A phenylalanine on one of the target's helices offers its ring to a leucine and a lysine of our starting minibinder. The target is an HPt domain-containing protein from Bacteria candidate phyla, possibly just one domain of it. Every structure and binding effect we discuss is predicted by computation, not measured.

Here is the target: MDYDLSSLEELFGKDSDDFKDILKSFIVDYDQRYPLLEKAVKERDFEQISKLAHAFKSVVGNFNLQELIEISKKIEYFGKNRILNDEESTLDALFIQFSEKIKDFRKYIENRYDLK

Here is the starting design: SMLSAAELLERLREKAREKAVREGLSDEEMEEYLRNHFGGLMEWLEARAEAERRRASGEDPEEAQ

The predicted pose of the binder on its target:
């Protein structure tokens, strides 16, 4: 797994406090927003699903996480249209895929840059 | 202590300006660089900064979406 944060590292320096604060801010946002999306999916709160997936789509876009961008787009679409499944996937399967990948990214940045 | 979203956004813009001076980029080239590499990050930080401003002014907090 190879996440590419080279643009941020180049601009700030990989050891800079500012760079680490950007990553810590993502972790804080993730910790606040992920449980809300999980709850919304469990409760089939489609308005919240679409809003939270939209927010995550923006956030993951800034880290060049193309697969997460696409999954977030699909979850947002399911929320906007009140869909539980289509011929390719289900909302629950999409959320499981999202959950695994976003948790992996969170662990990756925390470990690689020694964030606490 | 961690910088606020508004402070981080200013730091990102400051670093971009320093890069532009170093590399001889025009203002237009600098903005294109920011858009191409940090567009999502800036959008996200702007939303968080707005939420921070609303809380500081005493309004009900609203997560930027």

That phenylalanine is target F12. The binder's first helix lies against it and against target L11, D18, D21 and I22. The second helix brings binder F38, L41 and W44 to a largely hydrophobic surface, while binder R48 pairs with target D29. Each candidate is built on the best design so far, which we call the reference. Substitutions always refer to the binder.

## Candidate 1

S57R is predicted to be neutral, so the reference stays. Neither serine nor arginine holds a contact with the target from this spot on the second helix. Binder W44 picks up packing against target N62, without an evident benefit.

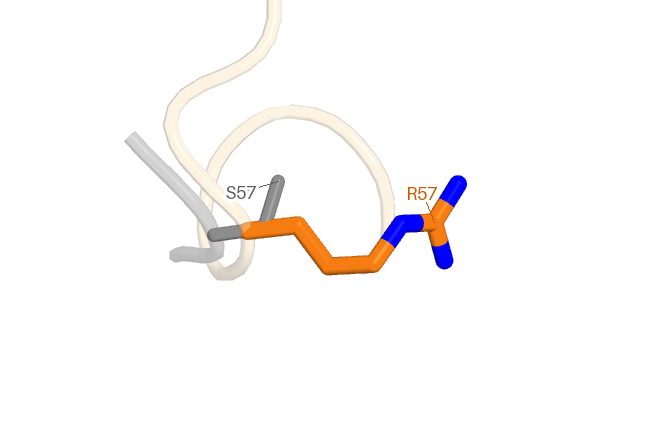
S57R, with no target residue near enough to draw; close-ups show the old side chain in gray, the new one in orange and target residues in blue. Here and below, any dashes link polar atoms that lie close in one sampled model; the text goes by what most predictions agree on, which may be fewer bonds.

## Candidate 2

R11Y+K19M+A64P ranks far worse and is dropped. In the reference, binder R11 forms a salt bridge with target D18, binder K19 rests on target L11, and binder A64 has no stable contact. The candidate cannot be placed on the target with confidence, so we have no new contacts to read. The missing arginine is a suspect, but the substitutions cannot be separated here.

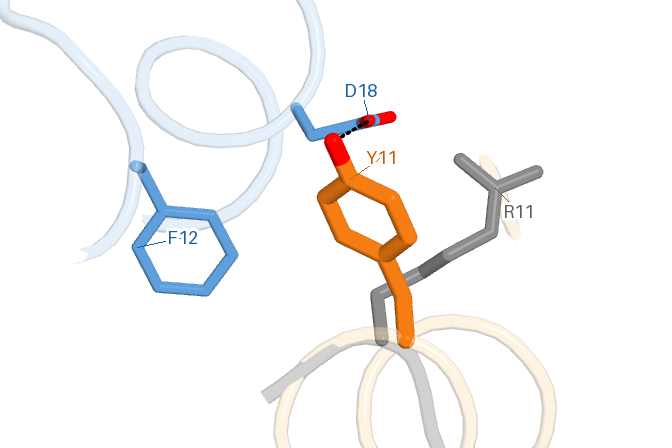
R11Y beside target F12 and D18.

## Candidate 3

R11M+L12V+Q65E is predicted to weaken binding greatly, and we set it aside. The methionine packs against target F12, D18 and I22 but cannot form a salt bridge. The valine still reaches target F12, and the terminal residue only grazes the target in either form.

Elsewhere, binder K15 takes up a salt bridge with target D18, binder R48 loses its own with target D29, and binder L3 loses its backbone hydrogen bond to target D21. The new contacts apparently do not make up for the old ones.

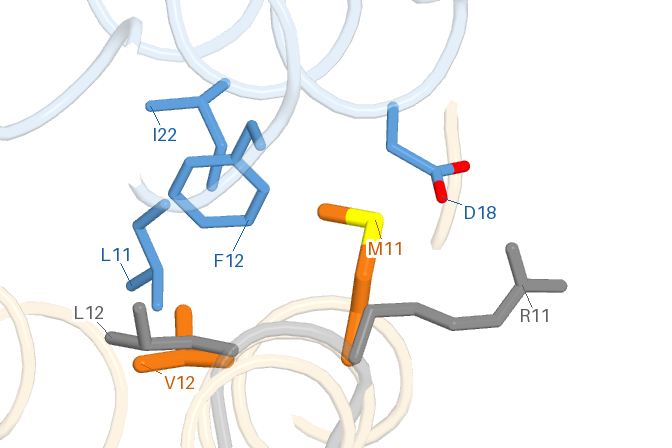
R11M+L12V with target L11, F12, D18 and I22.

## Candidate 4

A5S+G40S+E63L is predicted to be beneficial and becomes the reference. Binder G40 only brushes target S58 and N62, whereas the serine packs against N62. Binder W44 also gains contact with that asparagine, while binder R48 gives up a hydrogen bond to target S25. Positions 5 and 63 have no lasting contact before or after. A closer fit around target N62 is a plausible explanation, though no substitution is tested alone.

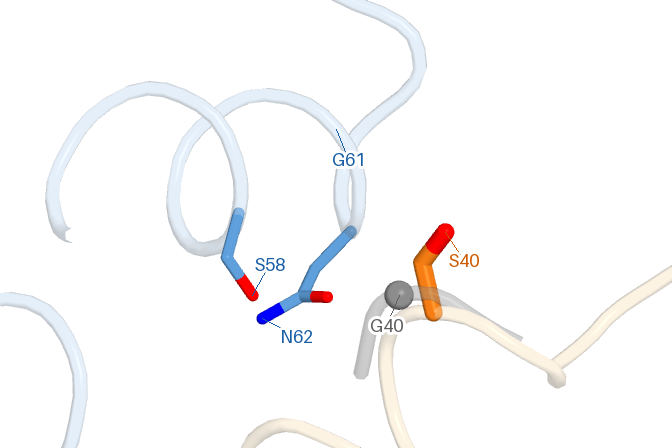
G40S near target S58, G61 and N62.

## Candidate 5

With R11G+L12V+K15F, the design ranks far worse, and the reference is unchanged. These first-helix positions normally cover target L11, F12 and D18, and no reliable pose emerges for the replacements. Glycine removes the salt bridge partner, and both glycine and valine favor helices less than the residues they replace. Either effect could contribute.

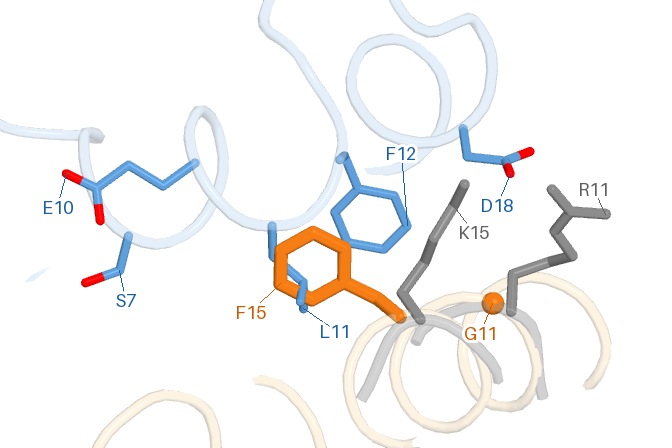
R11G+K15F laid onto the earlier design's pose, with target S7, E10, L11, F12 and D18.

## Candidate 6

A16L+K19E+L41I is predicted to be strongly deleterious and is discarded. The new leucine packs on target L11, while the glutamate largely loses the lysine's contact there. On the second helix, the isoleucine keeps the backbone hydrogen bond to target N62 but trades target I22 for target L8. Binder H37 loses its hydrogen bond to target S7, and binder W44 its packing on target D29.

Isoleucine branches closer to the backbone than leucine and may shift how the helix sits. Adding a negative charge near an acidic target could also play a part.

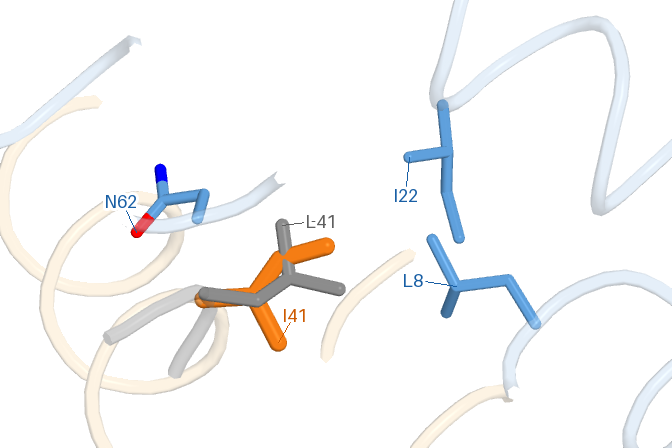
L41I among target L8, I22 and N62.

## Candidate 7

Q65D is predicted to be harmless but brings no gain, so we keep the glutamine. Neither version of the binder's last residue engages the target consistently, which fits the lack of an effect.

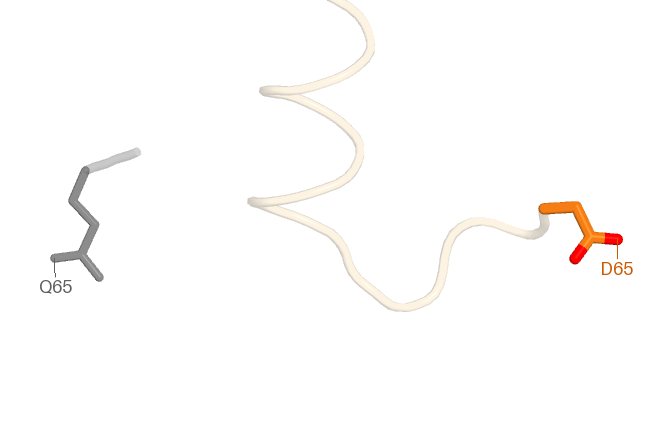
Q65D, with the old binder laid onto the new pose and no target residue near enough to draw.

## Candidate 8

L3I+L8P+R11Y ranks far below the reference and goes no further. Binder L3 and L8 normally meet target D21, with L8 also on target I22, and binder R11 pairs with target D18. The candidate has no trustworthy pose. Proline lacks the backbone NH that a helix uses for hydrogen bonding, so it may distort the first helix, but the arginine is missing too.

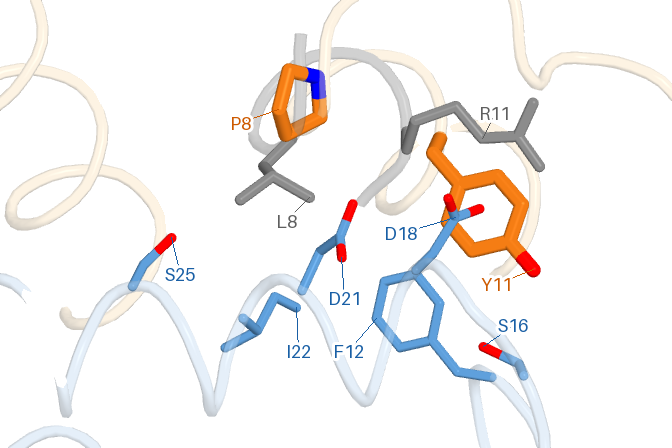
L8P+R11Y laid onto the earlier design's pose, with target F12, S16, D18, D21, I22 and S25.

## Candidate 9

A64P is predicted to strengthen binding, and we carry it forward. Neither residue makes a steady target contact, so the contacts do not explain the gain. Proline restricts backbone motion and may help organize the binder's C-terminal tail.

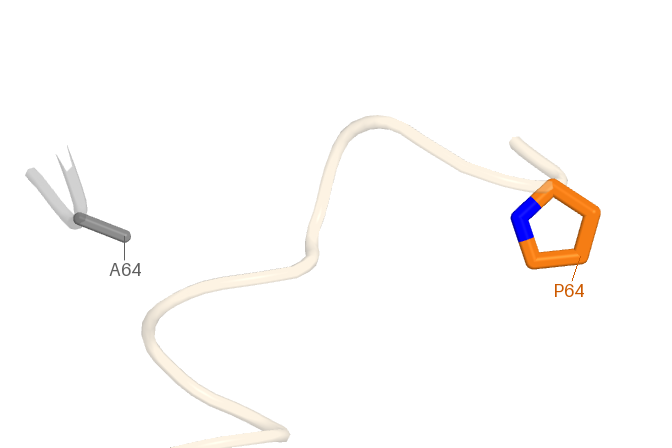
A64P, with the old binder laid onto the new pose and no target residue near enough to draw.

## Candidate 10

L8E is predicted to be very harmful, so the leucine stays. Binder L8 packs against target D18, D21 and I22. Glutamate keeps the I22 contact and adds a hydrogen bond to target S25, but leaves both aspartates. Binder M2 and L3 also let go of target D21.

This single substitution tells us that the position matters. A carboxylate is probably a poor match for a hydrophobic spot flanked by negative charges, even when it finds a hydrogen bond.

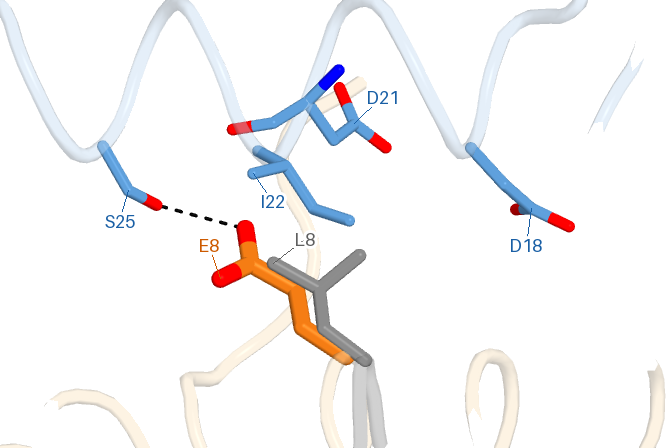
L8E with target D18, D21, I22 and S25.

## Candidate 11

S1N ranks about level with the reference and is not adopted. Serine and asparagine alike only skim target D21, so swapping these small polar residues at the binder's N terminus changes little.

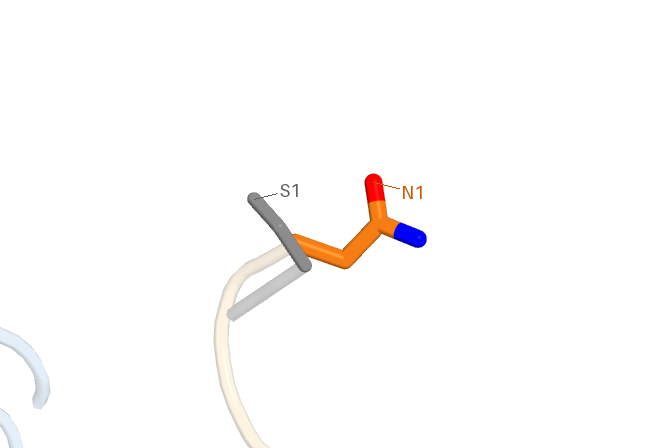
S1N, with no target residue near enough to draw.

## Candidate 12

H37T+E46R+A51V ranks better and takes over as the reference. The threonine only grazes target S7, so the histidine's hydrogen bond there appears dispensable. Positions 46 and 51, also on the second helix, hold no target contact in either form.

The new contacts are in the tail. Binder E62 gains a salt bridge with target K51, and in this reference binder L63 packs on target Q32 and R33, while the backbone of binder P64 hydrogen-bonds to R33. The benefit may come indirectly through the tail, and we cannot assign it to one substitution.

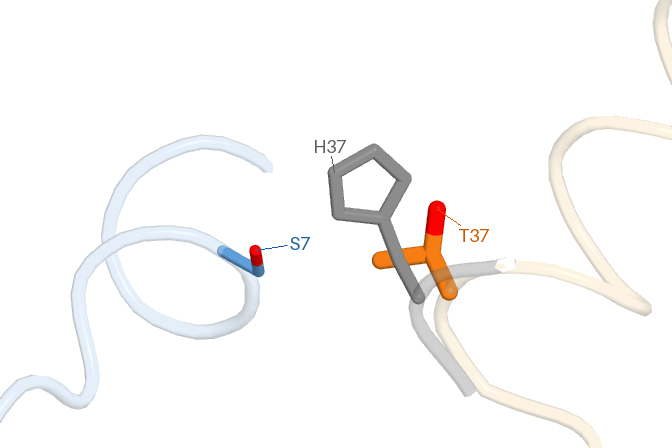
H37T next to target S7.

## Candidate 13

R17E+L63P+P64A is predicted to bind worse, and we leave it behind. Position 17 is out of contact either way. Proline at 63 loses the leucine's packing on target Q32 and R33, and the salt bridge from binder E62 to target K51 disappears. Alanine at 64 keeps the backbone hydrogen bond to target R33, which suggests that this bond alone is not enough to seat the tail.

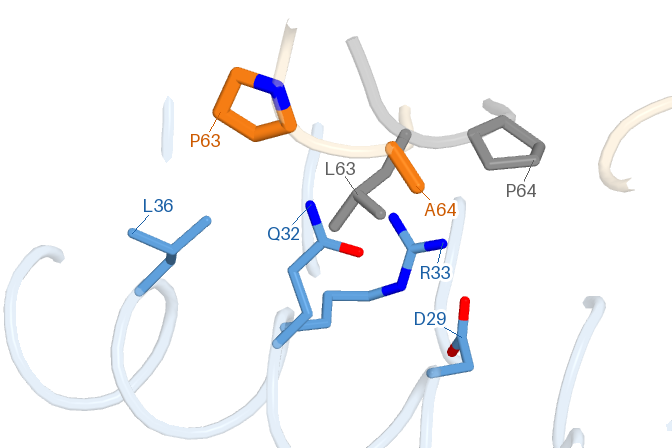
L63P+P64A, with the old binder laid onto the new pose, near target D29, Q32, R33 and L36.

## Candidate 14

W44F is predicted to be deleterious, so the tryptophan remains. It spans target S25, F26, D29, V59 and N62. Phenylalanine keeps most of that footprint but no longer reaches target F26, and new packing of binder R48 on target D29 does not compensate. The larger indole ring probably fills this part of the surface more completely.

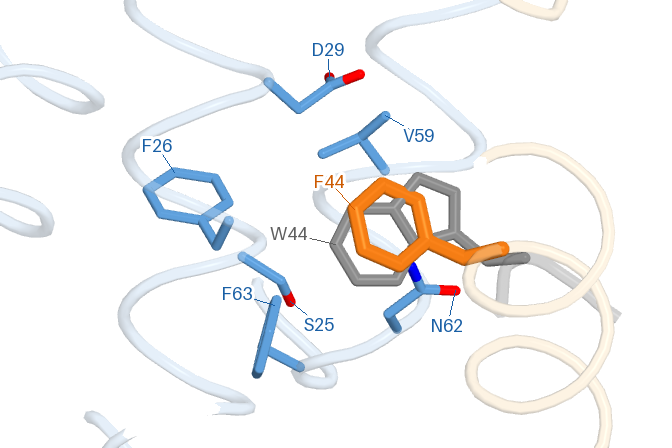
W44F with target S25, F26, D29, V59, N62 and F63.

## Candidate 15

G39A+L63A+P64A ranks worse and is not kept. Position 39 has no steady contact as glycine or alanine. In the tail, both the packing on target Q32 and R33 and the backbone hydrogen bond to R33 are lost. A shorter side chain at 63 and a looser backbone at 64 are the likely causes.

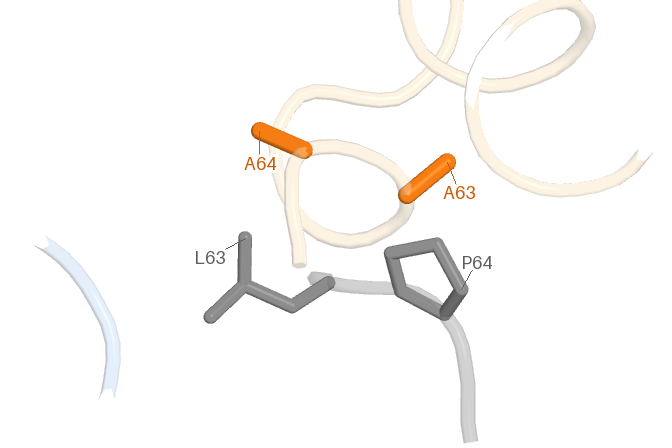
L63A+P64A, with the old binder laid onto the new pose and no target residue near enough to draw.

## Candidate 16

P64G is predicted to weaken binding, and the proline stays. Glycine loses the hydrogen bond to target R33 and merely brushes target K51. Its binder neighbors detach as well, E62 from target K51 and L63 from target Q32 and R33. Together with the earlier gain from A64P, this supports the idea that a stiff backbone positions the tail.

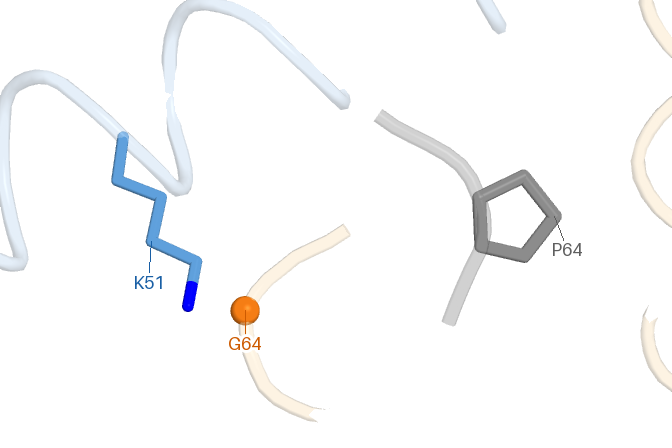
P64G near target K51, with the old binder laid onto the new pose.

## Candidate 17

M2F+K15R+F38Y ranks far worse, leaving the reference in place. The new arginine keeps its packing on target L11 and F12, and adds a hydrogen bond to the F12 backbone and a salt bridge with target D18. However, the phenylalanine at 2 loses the methionine's packing on target D21 and K24, and the tyrosine loses contact with target S7.

Binder L41 also leaves target I22, binder L8 leaves target D18, and binder W44 trades target N62 for F63. The disturbed packing may outweigh the polar gains, though we cannot single out a substitution.

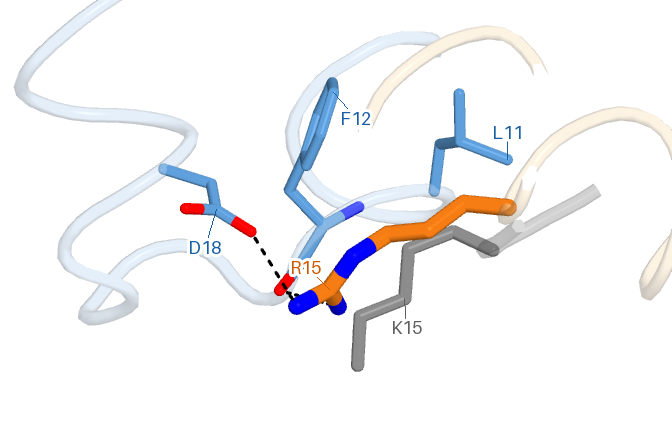
K15R with target L11, F12 and D18.

## Candidate 18

R11Y on its own is predicted to bind far worse, and the arginine is retained. Tyrosine packs on target F12 and D18 and hydrogen-bonds to D18, but the salt bridge is gone. A neutral hydroxyl apparently cannot replace the positive charge. That reading fits every candidate with tyrosine, methionine or glycine here, since all rank far worse.

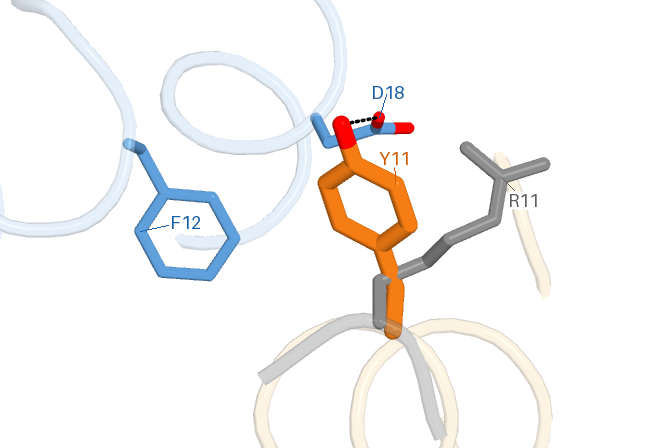
R11Y with target F12 and D18.

## What the target wants

The best design overall is candidate 12, carrying A5S+H37T+G40S+E46R+A51V+E63L+A64P. It ranks far better than the start, and its interface is predicted with confidence.

Here is its sequence: SMLSSAELLERLREKAREKAVREGLSDEEMEEYLRNTFGSLMEWLRARAEVERRRASGEDPELPQ

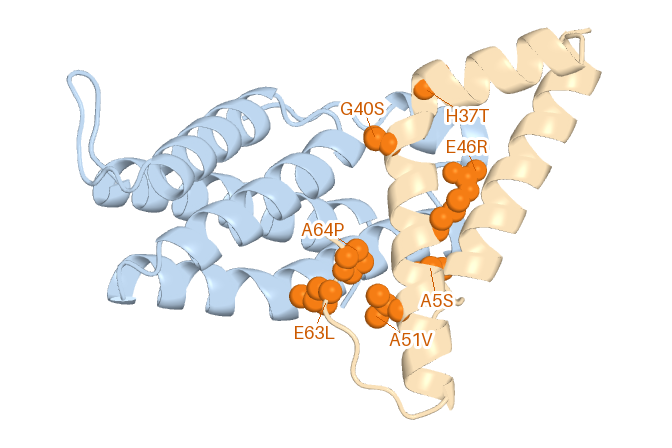
The final complex, with the target in pale blue, the binder in pale orange and side chains that differ from the start as orange spheres.

The predictions favor arginine at binder position 11 to pair with target D18, leucine at 8 against target I22, and a large aromatic, tryptophan, at 44 to reach target F26 and V59. They also favor proline at 64, probably to hold binder L63 against target Q32 and R33 and binder E62 beside target K51. Single substitutions support each of these four positions.

With less direct evidence, the predictions favor keeping binder L12, K15, K19 and F38 around target L11 and F12, binder S40 and L41 at target N62, and binder R48 opposite target D29. Binder positions 1, 57 and 65 tolerate the polar swaps tested singly.

What they disfavor is an acid at binder position 8, a neutral residue at 11, a smaller ring at 44 and a flexible residue at 64. On this target, an added contact is not expected to help if it costs the charge pairing or close packing already in place.